# Side-chain swaps in a nanobody against TusB

The starting design is a nanobody that sits across a helix and the final strand of TusB, a sulfurtransferase complex subunit from Paraglaciecola. All structures and binding effects described here come from computation, and none was measured at the bench.

Target sequence: MILHKLSASPFTSTSLIDCLKRAVTTDKILLTQDAIYTCQLKNAEDLLAPFAPIYCINDDLIARGIKLNQQLYQAVDYAHFVELSLTCKQVISW

Starting nanobody: QVKLEESGGGSVQTGGSLRLTCAASGRTSGTWVMGWFRQAPGKEREFVSGIILDLGITGYADSVKGRFTISRDNAKNTVDLQMNSLKPEDTAIYYCAARELSSSGPPKTYYLYWGQGTQVTVSS

Folding the sequences together gives this model.
């Protein structure tokens, strides 16, 4: 099980698409920093659905004024981030 | 290569305390997370606590919250786990683990490094 950590905006980077080509459905996807804007993209939902829940750093959501309106995404605090960072076999930072 | 060496294990009675130390050597510069896992006989290894070294951000498993405290000493390259109010169910081999979290440039894969383990036994 791999944790895929994304930080680049979906508007300026192909990191999300590149990540999803490599990920398997048992992997975990974590959106941080500007990658959190993915949560506002309707056209990303079908691509992300097999990997649900998609983790989003709560502090990054608050900083950008983003509310999670979808069952696809789950907000995580820093304590869960620490745990995810240690419990996955591998971490790939995109 | 990163090397992790645990110390501080031993036997105590219920309600007692122990302090585990993990000494790390060979870490590259960058952002690192370190932490503790434990494995009781016949059970899977489970997460106990962790800390992001540069930021001091900590996390705890629910079963140890309020009783265990993780801390770091960057000058000594150590991470400590203070275990208070110990219970028999805390009996396990405790393992230190570490991973680099840094990102820059092309995508990178980071694997966990593991220590050899130290036994903690809590008697009734």

Residues are numbered sequentially along each chain, without an antibody numbering scheme. The nanobody's V33, F37, F47, I52, I57, L101 and L112 cover the target helix running from Y78 to T87. In CDR3, K108 and Y110 pair backbone to backbone with the target's strand at S93 and V91, while R99 hydrogen bonds to the target backbone at S85, C88 and K89.

All swaps are in the nanobody. Each variant is built on and compared with the working design, the best one up to that point.

## I57T/P107G

Q: What happens when I57T in CDR2 is combined with P107G in CDR3?

A: The modelled interface improves, and this becomes the working design. T57 keeps isoleucine's contact with the target's Y78. P107 rested against the target's W94, whereas G107 forms backbone hydrogen bonds with R22 and S93. Glycine has the backbone NH that proline lacks and may let the strand pairing extend, though neither swap is tested alone.

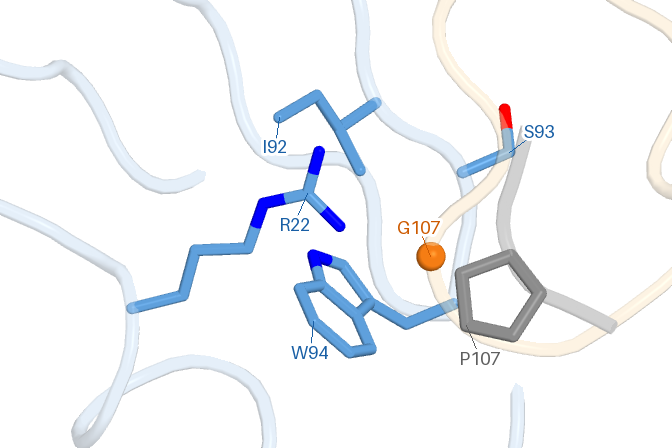
P107G near the target's R22, I92, S93 and W94, with the old side chain gray, the new one orange and target residues blue. These views use one predicted model apiece and draw its polar contacts as dashes; some don't hold up in repeat predictions, and the text doesn't count them.

## I52L/G105E/T109V

Q: How does the design fare with I52L in CDR2 and G105E/T109V in CDR3?

A: A gain is predicted, and all three swaps carry forward. L52 adds the target's Y78 to existing contacts with F81 and V82. V109 gives up threonine's hydrogen bond to the target's R22 but stays against Q90 and I92, and E105, like glycine, only grazes S93.

Elsewhere, the nanobody's L55 reaches Y78, and the backbones of L101 and S102 bond to the target's K5 and S93, respectively. Fuller helix coverage and a better seated CDR3 could both contribute.

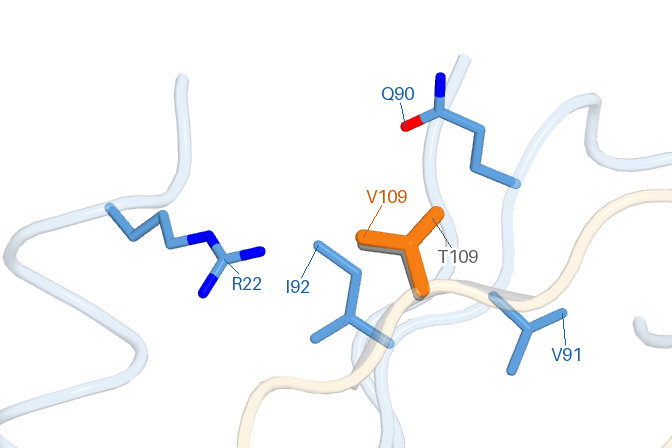
T109V beside the target's R22, Q90, V91 and I92.

## Y111H

Q: What does the smaller ring of Y111H do in CDR3?

A: The swap is predicted to be tolerated, and the working design stays as it is. Histidine lies against the target's Q90 just as tyrosine does, suggesting that this contact does not need the larger ring.

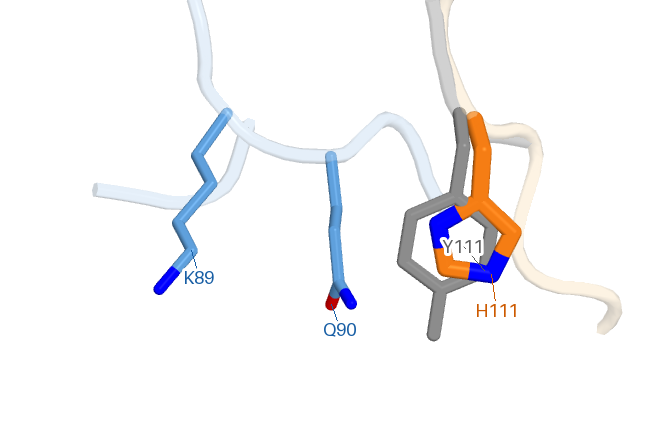
Y111H with the target's K89 and Q90.

## L112I

Q: Does moving a side-chain branch with L112I matter in CDR3?

A: The computed result is essentially unchanged, so L112 stays. Both isomers offer a nonpolar surface to L86 on the target helix, which seems to accept either shape.

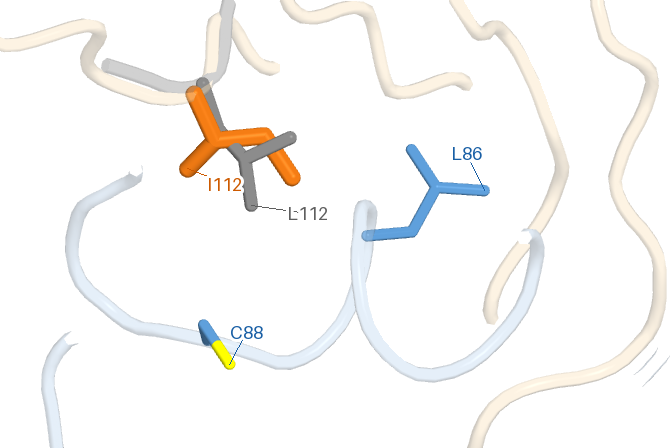
L112I with the target's L86 and C88.

## A97W/Y110S/Y111F

Q: What follows from making A97W/Y110S/Y111F together in CDR3?

A: A large loss is predicted, and the variant is dropped. In the working design, A97 just brushes the target's L86, Y110 pairs with V91 and Y111 meets Q90. The variant cannot be placed reliably on the target, so there are no new contacts to compare. Tryptophan may be too bulky for alanine's space, but the three effects cannot be separated.

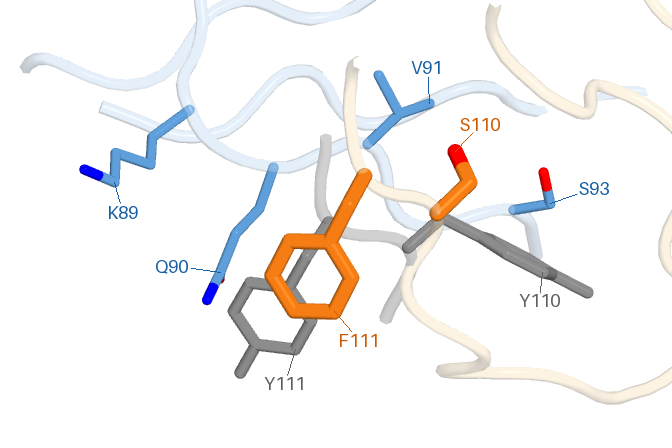
Y110S and Y111F with the target's K89, Q90, V91 and S93.

## L52Q/S103T/V109I

Q: What is the effect of L52Q in CDR2 alongside S103T/V109I in CDR3?

A: The combination is computed to be unfavorable and is set aside. Q52 only skims the target's F81 and V82, where leucine covered both of them and Y78. T103 lacks serine's hydrogen bond to the target's K5, while I109 still meets Q90 and I92.

The nanobody's L55 also leaves Y78 and L101 loses its bond to K5, although T57 reaches V82. A polar amide probably suits the hydrophobic helix face poorly, but the change at 103 may share the blame.

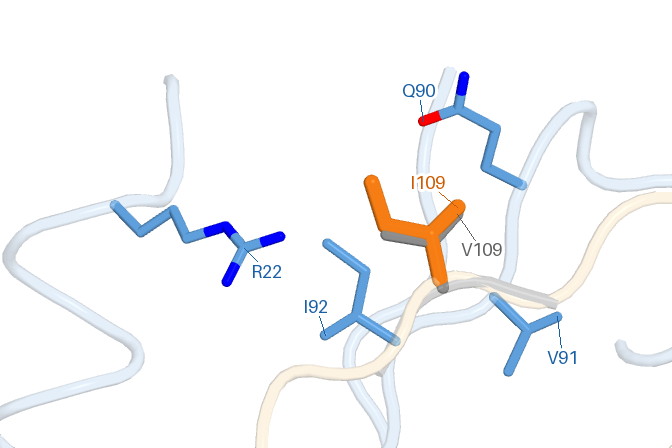
V109I among the target's R22, Q90, V91 and I92.

## S103G

Q: What happens when S103G alone removes a CDR3 side chain?

A: The modelled interface deteriorates, so serine is kept. Its hydrogen bond to the target's K5 disappears, and glycine makes only glancing contact with S93. The neighboring L101 and S102 also lose their backbone bonds to K5 and S93, though the nanobody's V33 gains contact with V82. Glycine's flexibility may unsettle this whole stretch of loop.

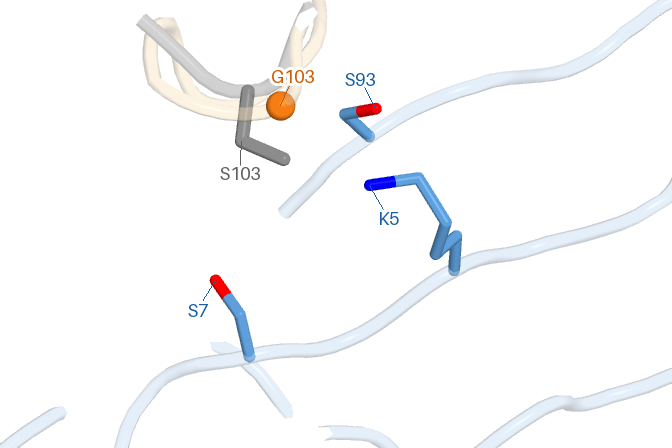
S103G near the target's K5, S7 and S93.

## Y110E

Q: How does Y110E, which puts an acid in place of a CDR3 ring, affect the design?

A: It is predicted to be neutral and is not adopted. E110 keeps the pairing with the target's V91, a backbone interaction that needs no ring. The nanobody's S103 loses its bond to K5 and K108 its bond to S93, so neither bond appears essential here.

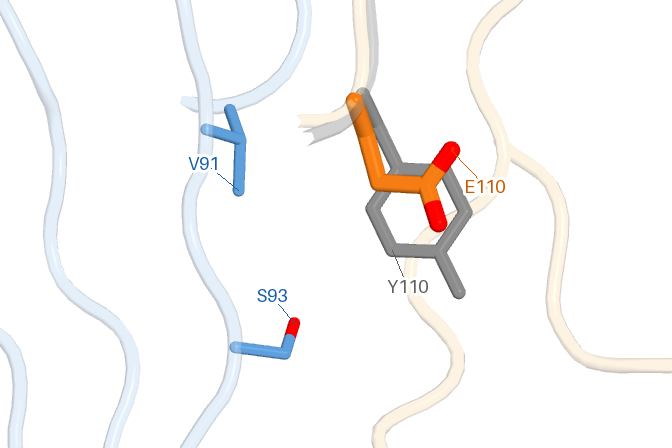
Y110E with the target's V91 and S93.

## D54S/Y111E

Q: What comes of pairing D54S in CDR2 with Y111E in CDR3?

A: Neither a gain nor a loss is predicted, and the working design stands. Position 54 has no lasting contact with the target as either residue. E111 keeps tyrosine's contact with the target's Q90 and adds a hydrogen bond to it, while the nanobody's L52 slips off Y78 and V82. These changes may offset each other, or each may matter little.

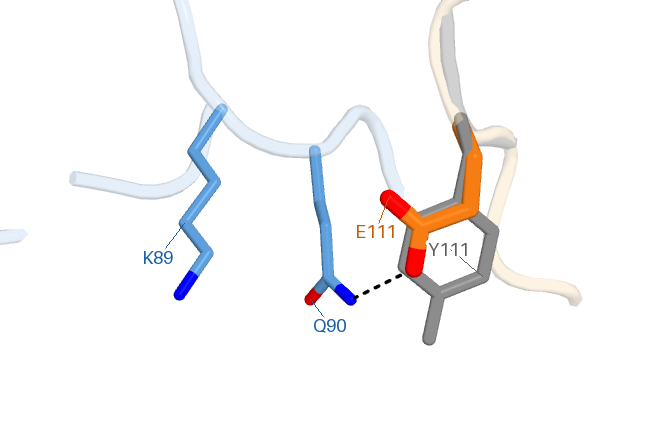
Y111E beside the target's K89 and Q90.

## L55M/S102T/V109M

Q: How do L55M in CDR2 and S102T/V109M in CDR3 play out?

A: The set is predicted to be tolerated but is not carried forward. The flexible methionines preserve the old contacts, M55 with the target's Y78 and M109 with Q90 and I92. T102 loses the backbone bond to the target's S93, but L101 forms one instead, perhaps compensating. The nanobody's L52 no longer meets Y78.

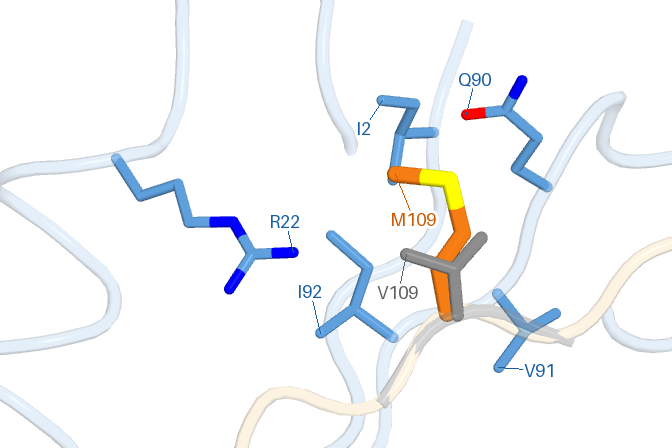
V109M with the target's I2, R22, Q90, V91 and I92.

## P106S

Q: What does replacing a rigid CDR3 proline through P106S do?

A: The modelled interface holds level, and P106 stays. Serine rests against the target's W94 as proline does, so the proline ring seems unnecessary for this contact.

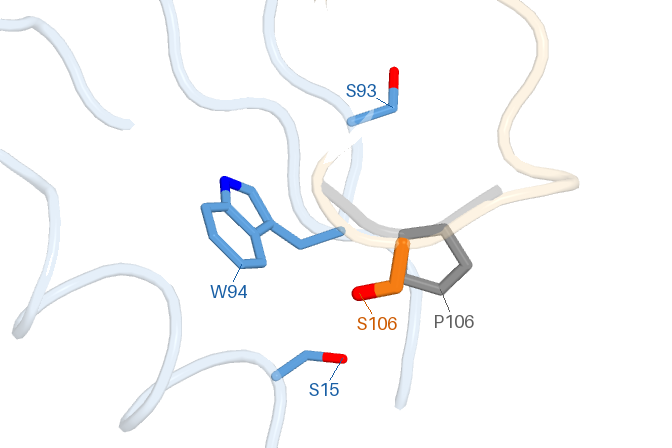
P106S near the target's S15, S93 and W94.

## V33M

Q: What does the longer side chain of V33M bring to CDR1?

A: It is predicted to be severely damaging and is rejected. Valine contacts the target's S85 and L86, and methionine also reaches F81 and V82. However, the nanobody's L52 loses Y78, F81 and V82 altogether. Methionine apparently crowds L52 off the helix, and its own added contacts do not make up for that.

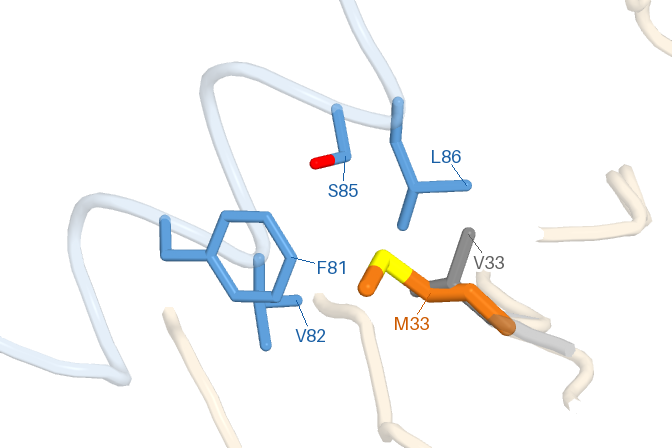
V33M against the target's F81, V82, S85 and L86.

## L101H

Q: How does L101H, a polar ring in place of a CDR3 leucine, fare?

A: A loss is predicted, so leucine remains. H101 keeps the backbone bond to the target's K5 and the contact with F81, but no longer meets S85. The nanobody's S103 loses its bond to K5, while Y110 gains contact with V91. Since Y110E sheds the same S103 bond without a predicted penalty, histidine's poorer fit against the helix is the likelier cause.

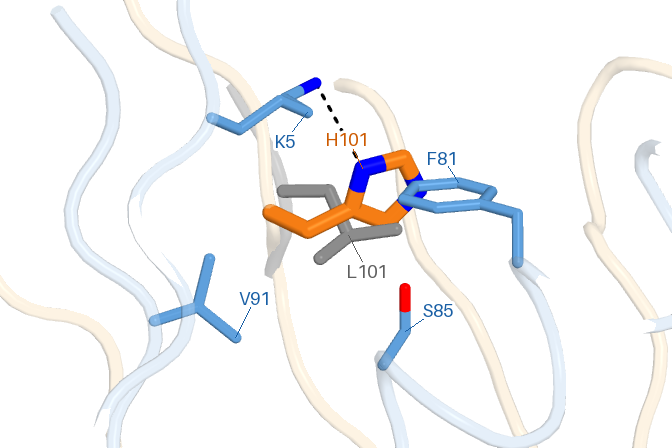
L101H with the target's K5, F81, S85 and V91.

## L55G/R99W/E105Q

Q: What results from L55G in CDR2 together with R99W/E105Q in CDR3?

A: The variant is computed to be strongly unfavorable and is discarded. No dependable binding arrangement emerges. In the working design, L55 meets the target's Y78, E105 grazes S93, and R99 bonds to the backbone of S85, C88 and K89 while lying along Q90 and V91. Tryptophan cannot reproduce arginine's spread of hydrogen bond donors, which makes R99W a plausible but unconfirmed cause.

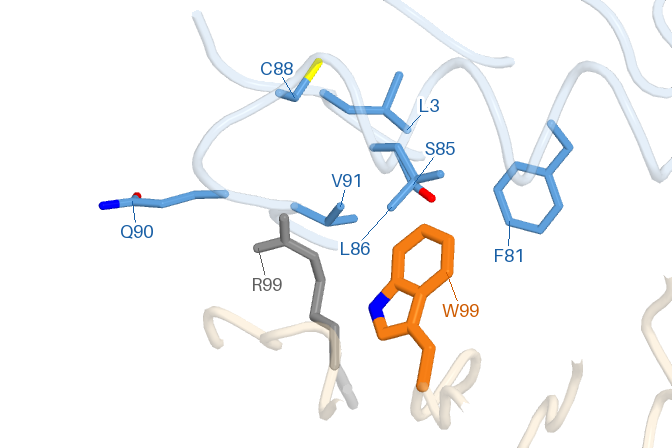
R99W among the target's L3, F81, S85, L86, C88, Q90 and V91.

## G59N

Q: What happens when G59N adds a side chain in CDR2?

A: The swap is predicted to be advantageous and joins the working design. Glycine hardly reaches the target's A79 and V82. Asparagine settles against both and hydrogen bonds to E83 and the backbone of A79. The nanobody's V33 also gains contact with V82, and T57 with A79. A small amide seems to fill unused space while satisfying polar groups on the helix.

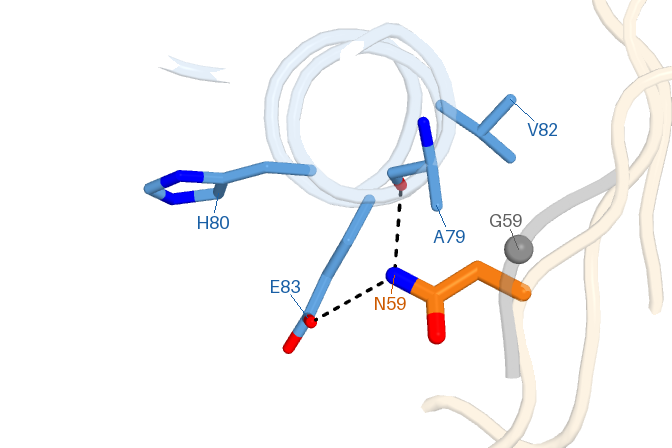
G59N beside the target's A79, H80, V82 and E83.

## Y110I/Y111L

Q: What is the effect of making two CDR3 tyrosines aliphatic with Y110I/Y111L?

A: The prediction shows no real change, and both tyrosines stay. I110 keeps the backbone pairing with the target's V91 and now also nestles against it, as does L101. L111 maintains the contact with Q90. On the helix, the nanobody's V33 loses V82 and L52 loses Y78 and V82, possibly cancelling any benefit at the strand.

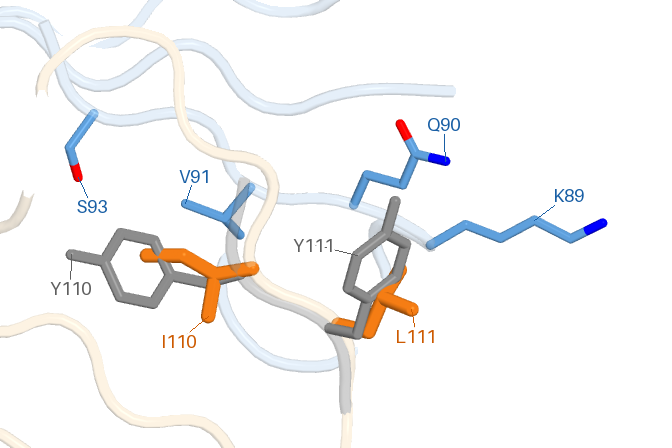
Y110I and Y111L with the target's K89, Q90, V91 and S93.

## V33F

Q: How does an aromatic ring in CDR1, introduced by V33F, affect the design?

A: The modelled interface deteriorates sharply, and valine is retained. F33 adds the target's F81 to valine's contacts with V82, S85 and L86, but the nanobody's L52 again loses Y78, F81 and V82. The parallel with methionine suggests that bulk is the problem, whether flexible or aromatic.

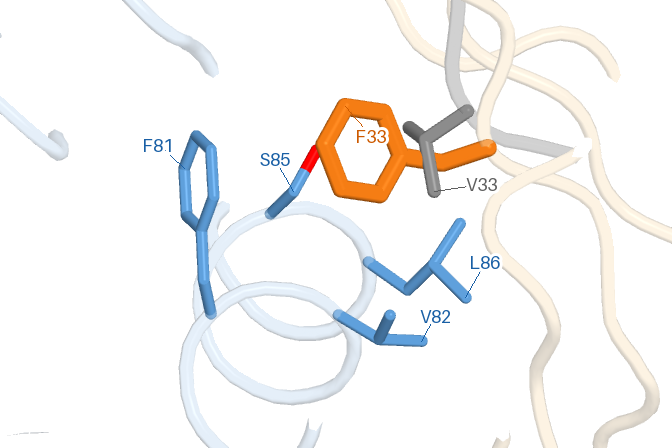
V33F against the target's F81, V82, S85 and L86.

## V109T

Q: What does returning to threonine with V109T do in CDR3?

A: The reversal is predicted to be tolerated, and V109 stays. The similarly shaped threonine meets the target's Q90 and I92 as valine does, and the nanobody's T57 gains contact with V82. This suggests that T109V contributed little to the earlier predicted gain from I52L/G105E/T109V.

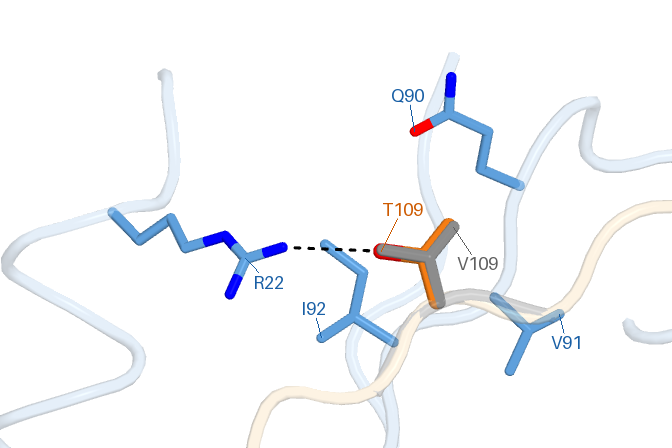
V109T beside the target's R22, Q90, V91 and I92.

## The final design

The best design overall carries I52L/I57T/G59N/G105E/P107G/T109V. It shows a large predicted gain over the start, and its interface is modelled with confidence.

Final nanobody: QVKLEESGGGSVQTGGSLRLTCAASGRTSGTWVMGWFRQAPGKEREFVSGILLDLGTTNYADSVKGRFTISRDNAKNTVDLQMNSLKPEDTAIYYCAARELSSSEPGKVYYLYWGQGTQVTVSS

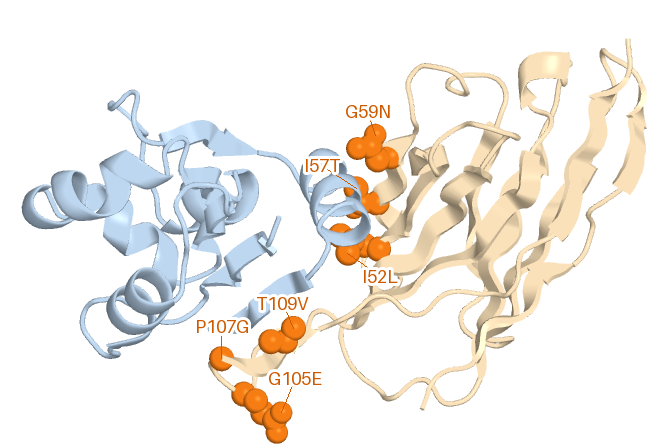
The whole final complex, with the target pale blue, the nanobody pale orange and side chains that differ from the start as orange spheres.

## What TusB wants from a binder

The predictions favor closely fitted, nonpolar cover for the target helix. In the nanobody, that means a compact valine at 33, leucine at 52 against the target's Y78, F81 and V82, and leucine at 101 against F81 and S85. F37, F47 and L112 surround the target's L86, though the two phenylalanines are never varied. Asparagine at 59 supplies hydrogen bonds to the target's A79 and E83, and is the only swap with a predicted gain on its own.

Along the target's strand, the predictions favor backbone pairing with V91 and S93, which glycine at nanobody position 107 appears to extend. Side-chain identity seems to matter less at 106, 109, 110 and 111. The favored design also keeps serine at 103, and arginine at 99 to bond with the target backbone where the helix ends.

The predictions argue against bulk at 33, glycine at 103 and histidine at 101. Glutamine at 52 and tryptophan at 97 or 99 are also suspect, although each appears only alongside other swaps. Above all, the modelled results favor side chains that add contacts without crowding their neighbors off the target.